User: My target is a bacterial cupin domain-containing protein: MHVGRGRRDGQPSGLRSSTTTGQVWSDIVLDAEGTRAITIFFAPGSRTRWHSHPGGQLIYTVAGEGWIQERGGELVTVGPGDVVWTEPGVEHWHGATDTGLVTQLAVHFGDVDWGDEVTEEDYPTTE

My starting minibinder is: GMSKEEFLEELKELFREFHEEVEDVVARYGGDDDEELDRELRKVMVAFVREVEERVRRYRRSQ

A model of the two together, with the target as the first chain:
């Protein structure tokens, strides 16, 4: 099982902290010429900040159960095999559900425009 | 231009092919050599990401 392991190019998986809330780890698969592909592991309750990409972002759910939400949009629950494309410039967040973990492959194009934290008040709960 | 639904369907086909290649690599290299398995899986993942990149570029140009 290679989920949660260090980078295969000799770098360990990094704990993400400045762009996420909760326990989040990542492994860079490819980072070249404006394309970045990352395997991301979210502990329950953890998620990205609000953000957008000028070239868009593909989010593929490998395992577990997650949430994705575009600014002003409905919460979308994703599971293994689900493919989500966020259009260029559309602000969104993604991460785990409040009770489950999720593993995702994220591929984005262009730099990231990071926004606000998804606060505990704004983060949904399933009860 | 290409619709978002058509684009997503192309990506789903790429994911299907990717999973088949992963299964083949695991079957072929899933013995006792974890380093060779990891290397071969990374090759498959990088190739898959390159295919995704091409589809995204075509989709964006069609908009």
């Amino acid at each position: 099982m290679h989920v949660g392991r260090g980078r295969r190019d000799g770098q360990p998986s990094g704990l993400r902290s400045s762009t996420t809330t909760g326990q989040v780890w990542s492994d860079i698969v490819l980072d070249a010429e404006g394309t970045r592909a990352i395997t991301i592991f979210f502990a329950p309750g953890s998620r990205t900040r609000w953000h957008s990409h000028p070239g868009g972002q593909l989010i593929y759910t490998v395992a577990g159960e997650g949430w994705i939400q575009e600014r002003g949009g409905e919460l979308v629950t994703v599971g293994p095999g689900d493919v989500v494309w966020t259009e260029p410039g559309v602000e969104h967040w993604h991460g785990a559900t409040d009770t489950g973990l999720v593993t995702q492959l994220a591929v984005h194009f262009g730099d990231v425009d990071w926004g606000d934290e998804v606060t505990e008040e704004d983060y949904p709960t399933t009860e | 231009g290409m619709s978002k639904e058509e684009f997503l369907e192309e990506l789903k086909e790429l994911f299907r092919e990717f999973h088949e290649e992963v299964e083949d690599v695991v079957a072929r290299y899933g013995g006792d050599d974890d380093e060779e398995l990891d290397r071969e899986l990374r090759k498959v993942m990088v190739a898959f990401v390159r295919e995704v990149e091409e589809r995204v570029r075509r989709y964006r140009r069609s908009q």

Where do they meet?

Reply: Two binder helices lie across the target's strands, covering a largely hydrophobic patch that includes Val29, Leu30, Leu58, Tyr60, Val83, Trp85, Leu105 and Phe109. The target's acidic Glu33 and Glu87 sit in nearby loops. All structures and effects here come from comparing computed predictions, not from measurements.

User: The first step combines L11I in helix 1 with F48M and E53K in helix 2. What is the consequence for binding?

Reply: Binder Leu11 starts against target Leu58 and Val83, and Phe48 against target Leu105. Glu53 hydrogen-bonds to target Thr35 and touches Phe109. Enhanced binding is predicted, so this variant becomes the template, the design we build on. Ile11 keeps the same partners, Met48 only grazes Leu105, and Lys53 forms a salt bridge with target Glu33. That charge pairing may explain the gain, though no change is isolated.

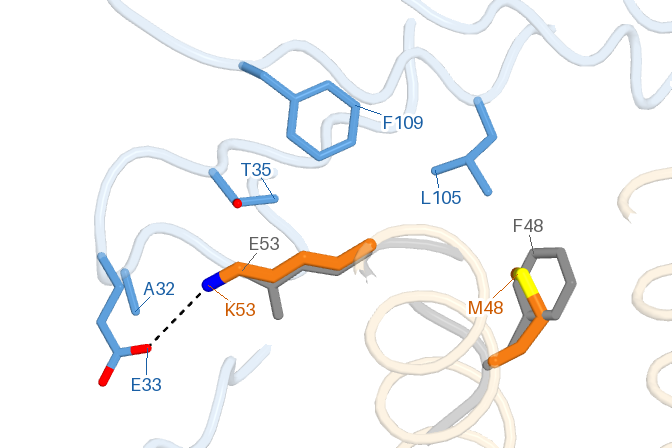
E53K and F48M near target Glu33, Thr35 and Leu105, with old side chains gray, new ones orange and target residues blue. These views use one predicted model apiece and draw its polar contacts as dashes; only those that persist from model to model count as bonds in the text.

User: Briefly, how do L37A, M48F and V56I, all in helix 2, alter binding?

Reply: Leu37 has no stable target partner, Met48 grazes target Leu105, and Val56 rests on target Trp85 and Phe109. The changes are predicted to erode binding severely. The binder cannot be placed reliably, so there are no new contacts to read. Crowding by the larger Ile56 is one possibility.

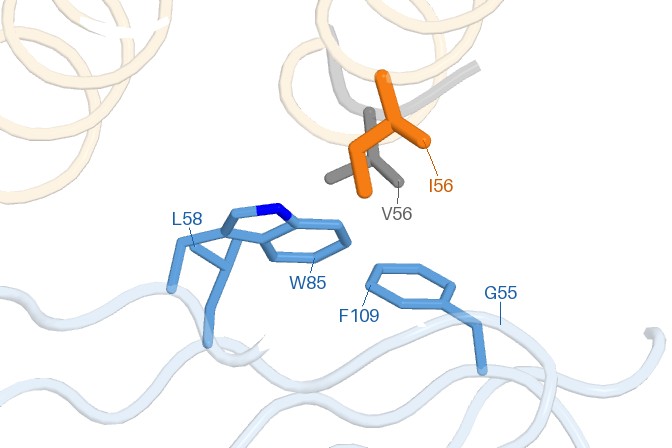
V56I beside target Trp85 and Phe109.

User: V46L, V56I and Y59W, on the same helix: keep or toss?

Reply: Val46 brushes target Val29, Val56 sits as before, and Tyr59 lies on target Trp85 while hydrogen-bonding to Glu87. Toss; modelled binding worsens sharply, again without a dependable pose. V56I is common to both steps, which makes it a suspect without proving it responsible.

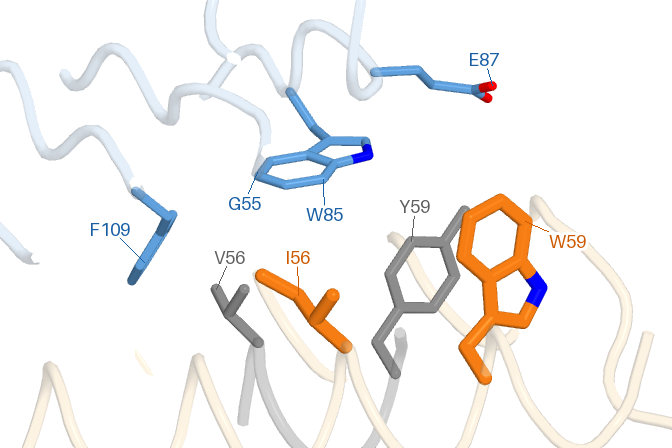
V56I and Y59W near target Trp85, Glu87 and Phe109.

User: M45Y replaces a helix 2 methionine resting on target Val29. Is it worth synthesizing for tighter binding?

Reply: No, on this template it is predicted to bind worse. Tyr45 still meets Val29, but the binder shifts. Helix 1 gains contacts, while Arg42 loses its hydrogen bond to the target's Val29 backbone and Val49 leaves target Ala37. The repositioning may cost more than it returns here.

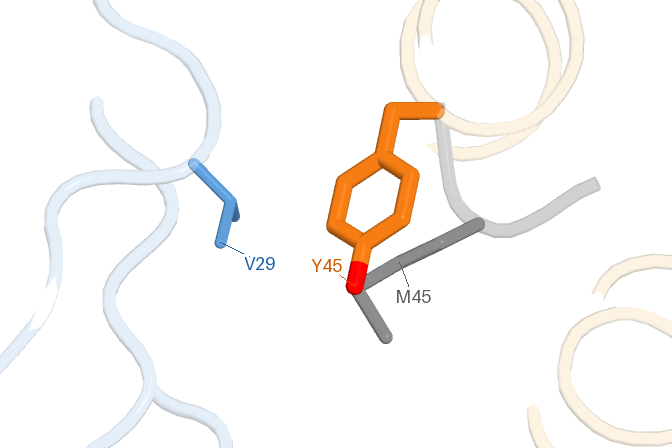
M45Y beside target Val29.

User: Are L8K and I11V in helix 1, with R42K in helix 2, an upgrade or a downgrade?

Reply: Leu8 skims target Val83 and Trp85, Ile11 contacts target Leu58 and Val83, and Arg42 makes that backbone hydrogen bond. The prediction is a downgrade. Lys8 finds no lasting partner, Val11 no longer reaches Val83, and Lys42 lacks the hydrogen bond. Binder Lys4 also trades Trp85 for a salt bridge with target Glu87. Thinner packing and lost backbone bonds could both contribute.

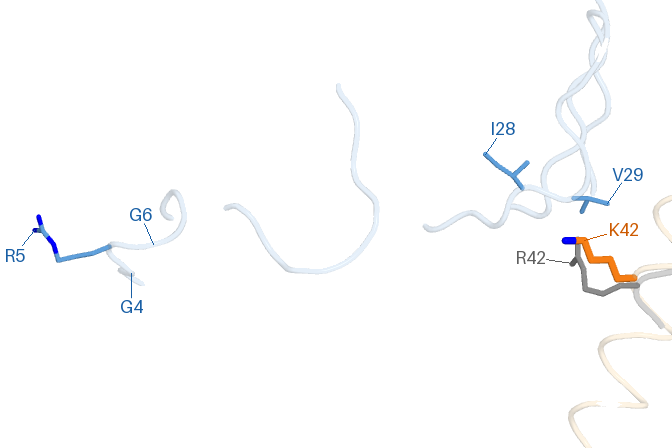
R42K near target Ile28 and Val29.

User: E23A and V26E in helix 1 and L37A in helix 2 replace residues with no persistent target contact. Sum up their effect on binding.

Reply: Computed binding is enhanced, and all three enter the template. The new residues make no persistent contact either, so the interface does not explain the gain. An effect on how the helices settle together is conceivable.

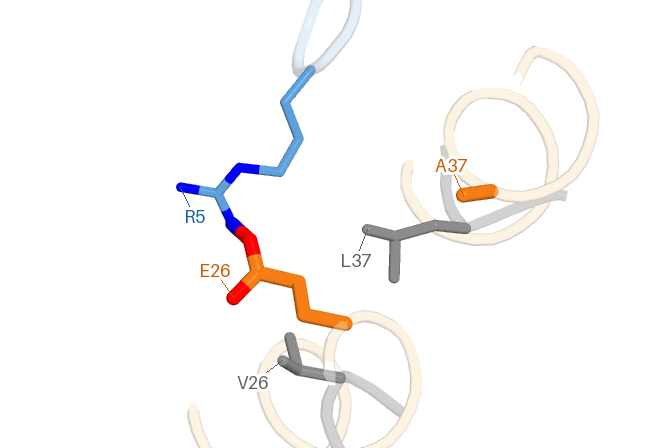
V26E and L37A with target Arg5.

User: What do I11R, D33E and R60K do to binding?

Reply: Ile11 lies on target Leu58 and Val83. Asp33, in the binder's loop, skims target Gly4 and Arg5, and Arg60 in helix 2 touches target Gly55. The set is expected to erode binding greatly, and no reliable pose emerges. Pushing charged Arg11 into a hydrophobic patch is a plausible cause, though it is not tested alone.

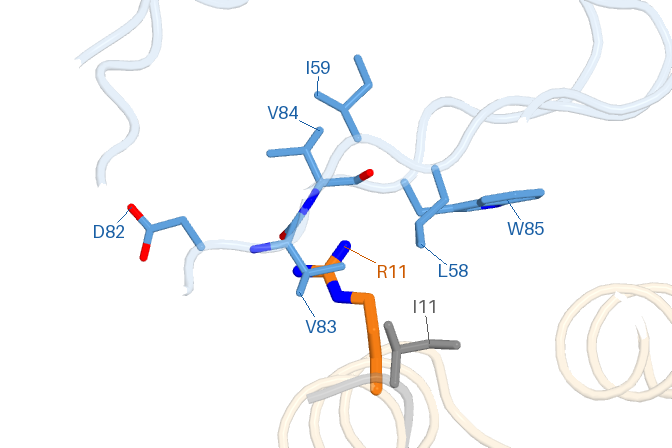
I11R laid onto the template's pose, near target Leu58, Val83 and Trp85.

User: Y59H replaces the tyrosine that lies on target Trp85 and hydrogen-bonds to Glu87. Keep or toss?

Reply: Toss; predicted binding is far worse. His59 still touches Trp85, but the Glu87 bond disappears, and binder Lys4 loses its hold on Trp85. Histidine is probably too short to stand in for tyrosine's hydroxyl.

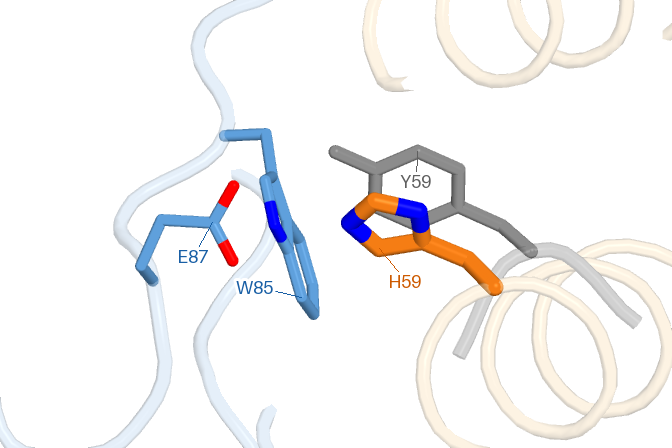
Y59H beside target Trp85 and Glu87.

User: K53H replaces the lysine paired with target Glu33. Is it worth making if I want tighter binding?

Reply: No, it is expected to bind much worse. His53 retains the packing against target Thr35 and Phe109 and adds a hydrogen bond to Thr35, but the salt bridge is gone. This single change suggests that a shorter, mostly neutral side chain cannot replace lysine's reach and charge.

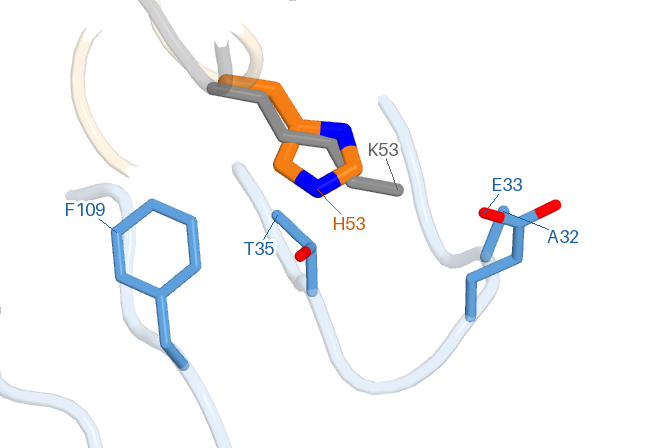
K53H near target Glu33, Thr35 and Phe109.

User: And K53H together with K12Q and R42F: upgrade or downgrade?

Reply: Lys53 pairs with target Glu33, Lys12 in helix 1 leans on target Val83, and Arg42 bonds to the target's Val29 backbone. It is a large predicted downgrade, with no trustworthy placement. K53H alone is already costly, and phenylalanine's side chain cannot supply arginine's hydrogen bond, which may add to the loss.

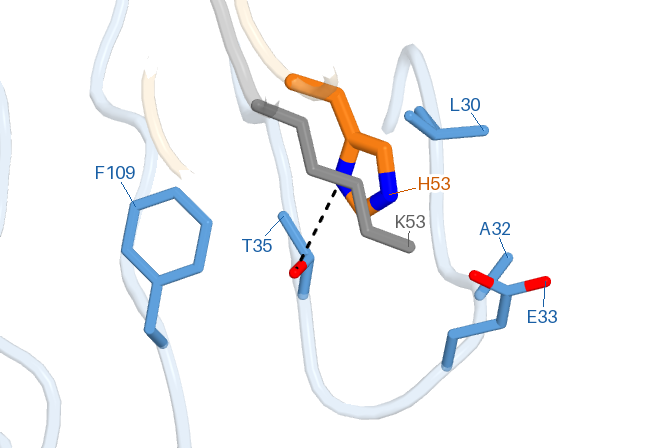
K53H with target Leu30, Glu33, Thr35 and Phe109.

User: Summarise the binding consequence of M45I, V52I and R60E in helix 2.

Reply: Met45 contacts target Val29, Val52 just reaches target Leu58, and Arg60 touches target Gly55. Reduced binding is predicted. In a shifted pose, Ile45 keeps Val29 and Ile52 nestles against target Leu58 and Val107, but Glu60 lands near target Glu87. Repulsion between those acids may outweigh the added packing.

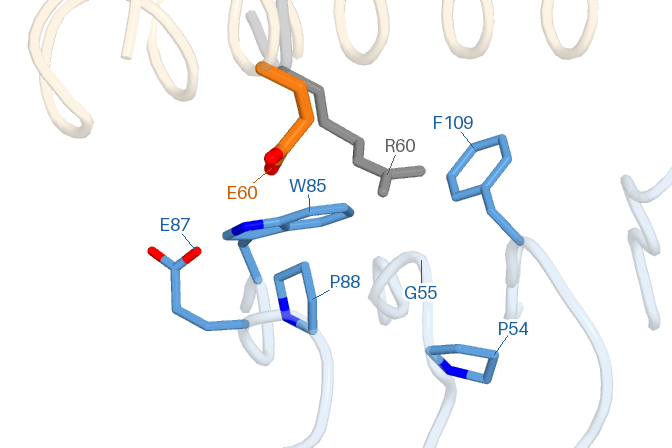
R60E near target Gly55 and Glu87.

User: How do I11F, F15I and E26W in helix 1 affect binding?

Reply: Ile11 covers target Leu58 and Val83, Phe15 covers target Tyr60 and Leu105, and Glu26 has no regular partner. Modelled binding erodes badly, and the binder's position becomes uncertain. Positions 11 and 15 both stay hydrophobic, so shape may matter there, although Trp26 could also be responsible.

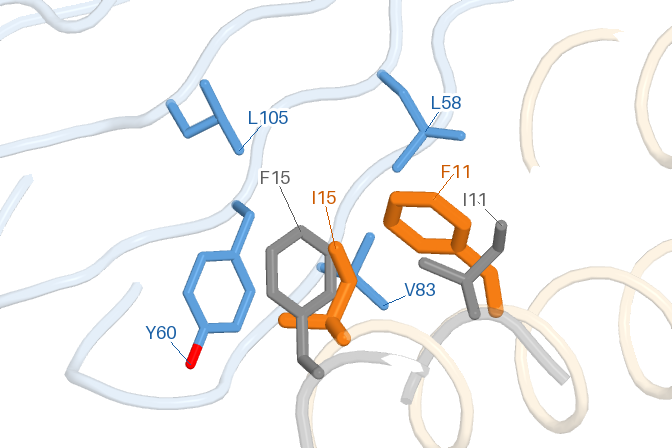
F15I and I11F near target Leu58, Tyr60, Val83 and Leu105.

User: K4R replaces the helix 1 lysine that lies against target Trp85 and hydrogen-bonds to its backbone. Keep or toss?

Reply: Either; predicted binding is about the same, and the template retains Lys4. Arg4 preserves the backbone bond and gains a salt bridge with target Glu87, but gives up the Trp85 packing. The two effects may cancel.

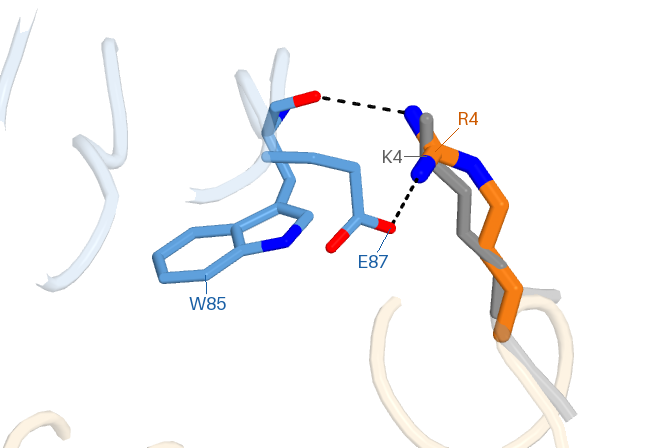
K4R beside target Trp85 and Glu87.

User: Is a variant with E26D, R39P and M48G worth synthesizing?

Reply: Glu26 has no regular target partner, while Arg39 and Met48 lightly touch target Asp9 and Leu105, respectively. No, it is predicted to bind far worse, and no convincing pose appears. Proline interrupts helical hydrogen bonding and glycine loosens helices, so helix 2 may be destabilized.

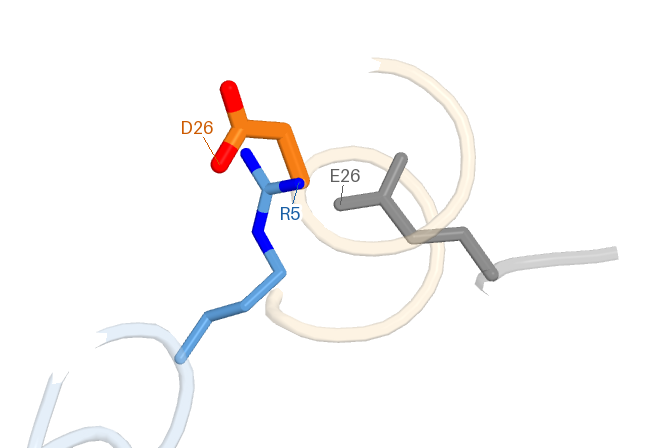
E26D laid onto the template's pose, with target Arg5.

User: Do K12F, M45W and R60S make an upgrade or a downgrade?

Reply: Lys12, Met45 and Arg60 rest on target Val83, Val29 and Gly55, respectively. The computed result is a steep downgrade. Phe12 keeps Val83, Trp45 reaches target Thr39 as well as Val29, and Ser60 loses contact. The binder shifts, taking Lys4 off target Trp85 and Ile11 off Val83. The added bulk may disturb the fit, but the three effects cannot be separated.

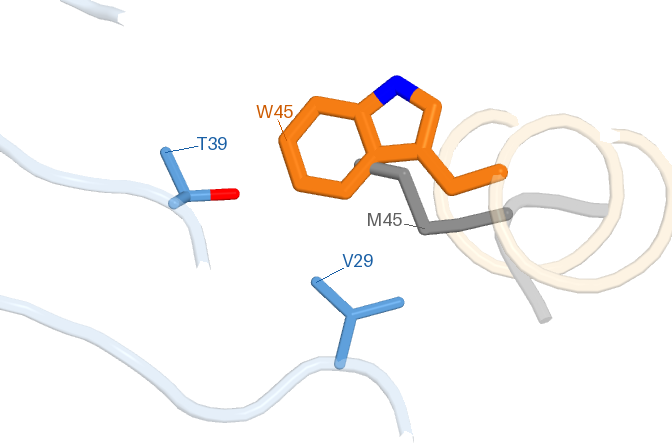
M45W beside target Val29 and Thr39.

User: Take M45Y on the current template, where Met45 still rests on target Val29. What is the binding consequence?

Reply: Enhanced binding is predicted, and Tyr45 joins the template. It stays on Val29 as the pose shifts. Binder Phe15, Phe18 and Val46 gain contacts with target Val107, Leu105 and Leu30, respectively. That packing apparently outweighs losing the hydrogen bonds from binder Lys4 and His19, and Ile11's contact with Val83.

The same change lowers predicted binding on the template lacking E23A, V26E and L37A. Residues outside the interface may therefore influence how a larger side chain is accommodated.

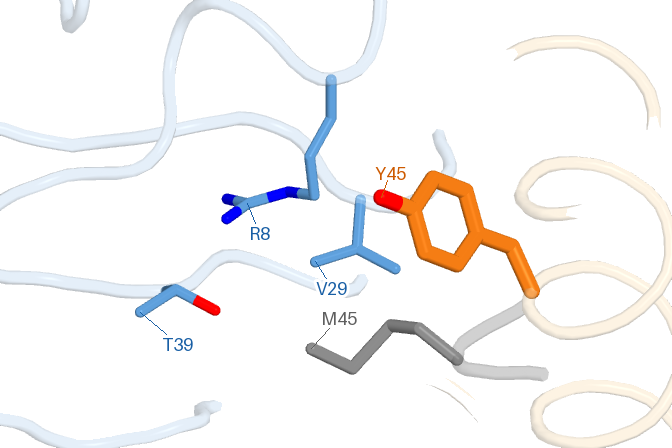
M45Y near target Arg8, Val29 and Thr39.

User: E13Q alters a helix 1 glutamate with no sustained target contact. How does it change binding?

Reply: It leaves predicted binding about as is, and the template keeps Glu13. Gln13 does not engage the target either, which probably explains the indifference.

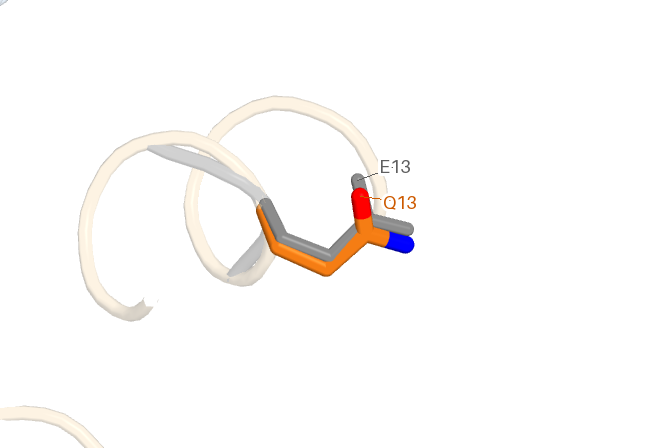
E13Q, with no target residue close enough to draw.

User: V46L replaces the helix 2 valine now seated on target Leu30. Keep or toss?

Reply: Toss; modelled binding worsens. Leu46 only grazes target Leu30 and Glu33, although binder Arg50 and Lys53 gain polar contacts with Glu33. Compact valine seems to fit this spot better.

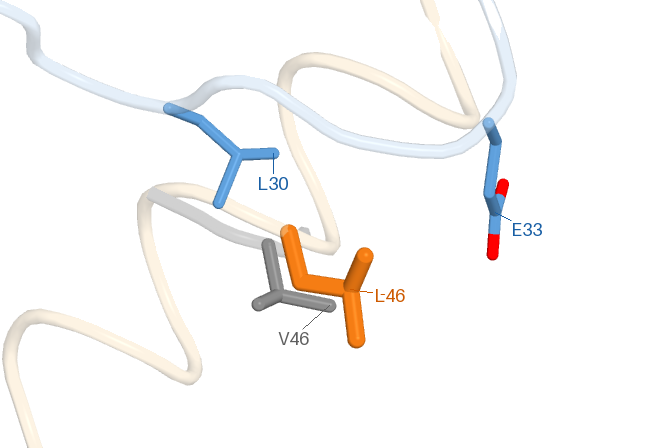
V46L beside target Leu30 and Glu33.

User: Which design is best overall?

Reply: The template carrying L11I, E23A, V26E, L37A, M45Y, F48M and E53K. It is predicted to bind far better than the start, with a confidently modelled interface.

Its sequence is: GMSKEEFLEEIKELFREFHEEVADVEARYGGDDDEEADRELRKVYVAMVREVKERVRRYRRSQ

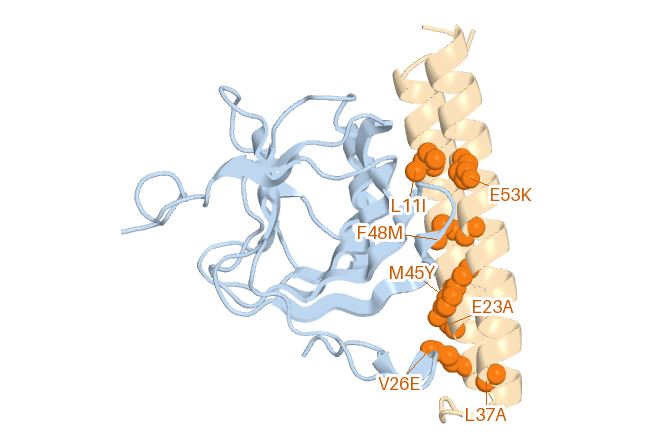
The whole final complex, with the target pale blue, the binder pale orange and side chains that differ from the start as orange spheres.

User: What does this target want from a binder?

Reply: The predictions favor a fitted hydrophobic face with polar partners at its edges. On helix 1, Phe7, Ile11 and Phe15 cover target Leu58, Leu8 and Lys12 meet target Val83, and the rings of Phe15, Phe18 and His19 span target Tyr60 and Leu105. On helix 2, compact valines at 46 and 49 sit on target Leu30, and Val56 on target Trp85 and Phe109. Tyr45 covers target Val29, but helps only on the template with Ala23, Glu26 and Ala37.

At the edges, they favor a long, positive side chain at binder position 53 for target Glu33, and tyrosine at 59 to touch target Trp85 and reach Glu87. Lysine and arginine serve about equally at position 4.

They disfavor histidine at 53 or 59 and leucine at 46. Less certainly, since these come in combinations, they argue against a charge at 11, isoleucine at 56, an acid at 60, and proline or glycine within helix 2.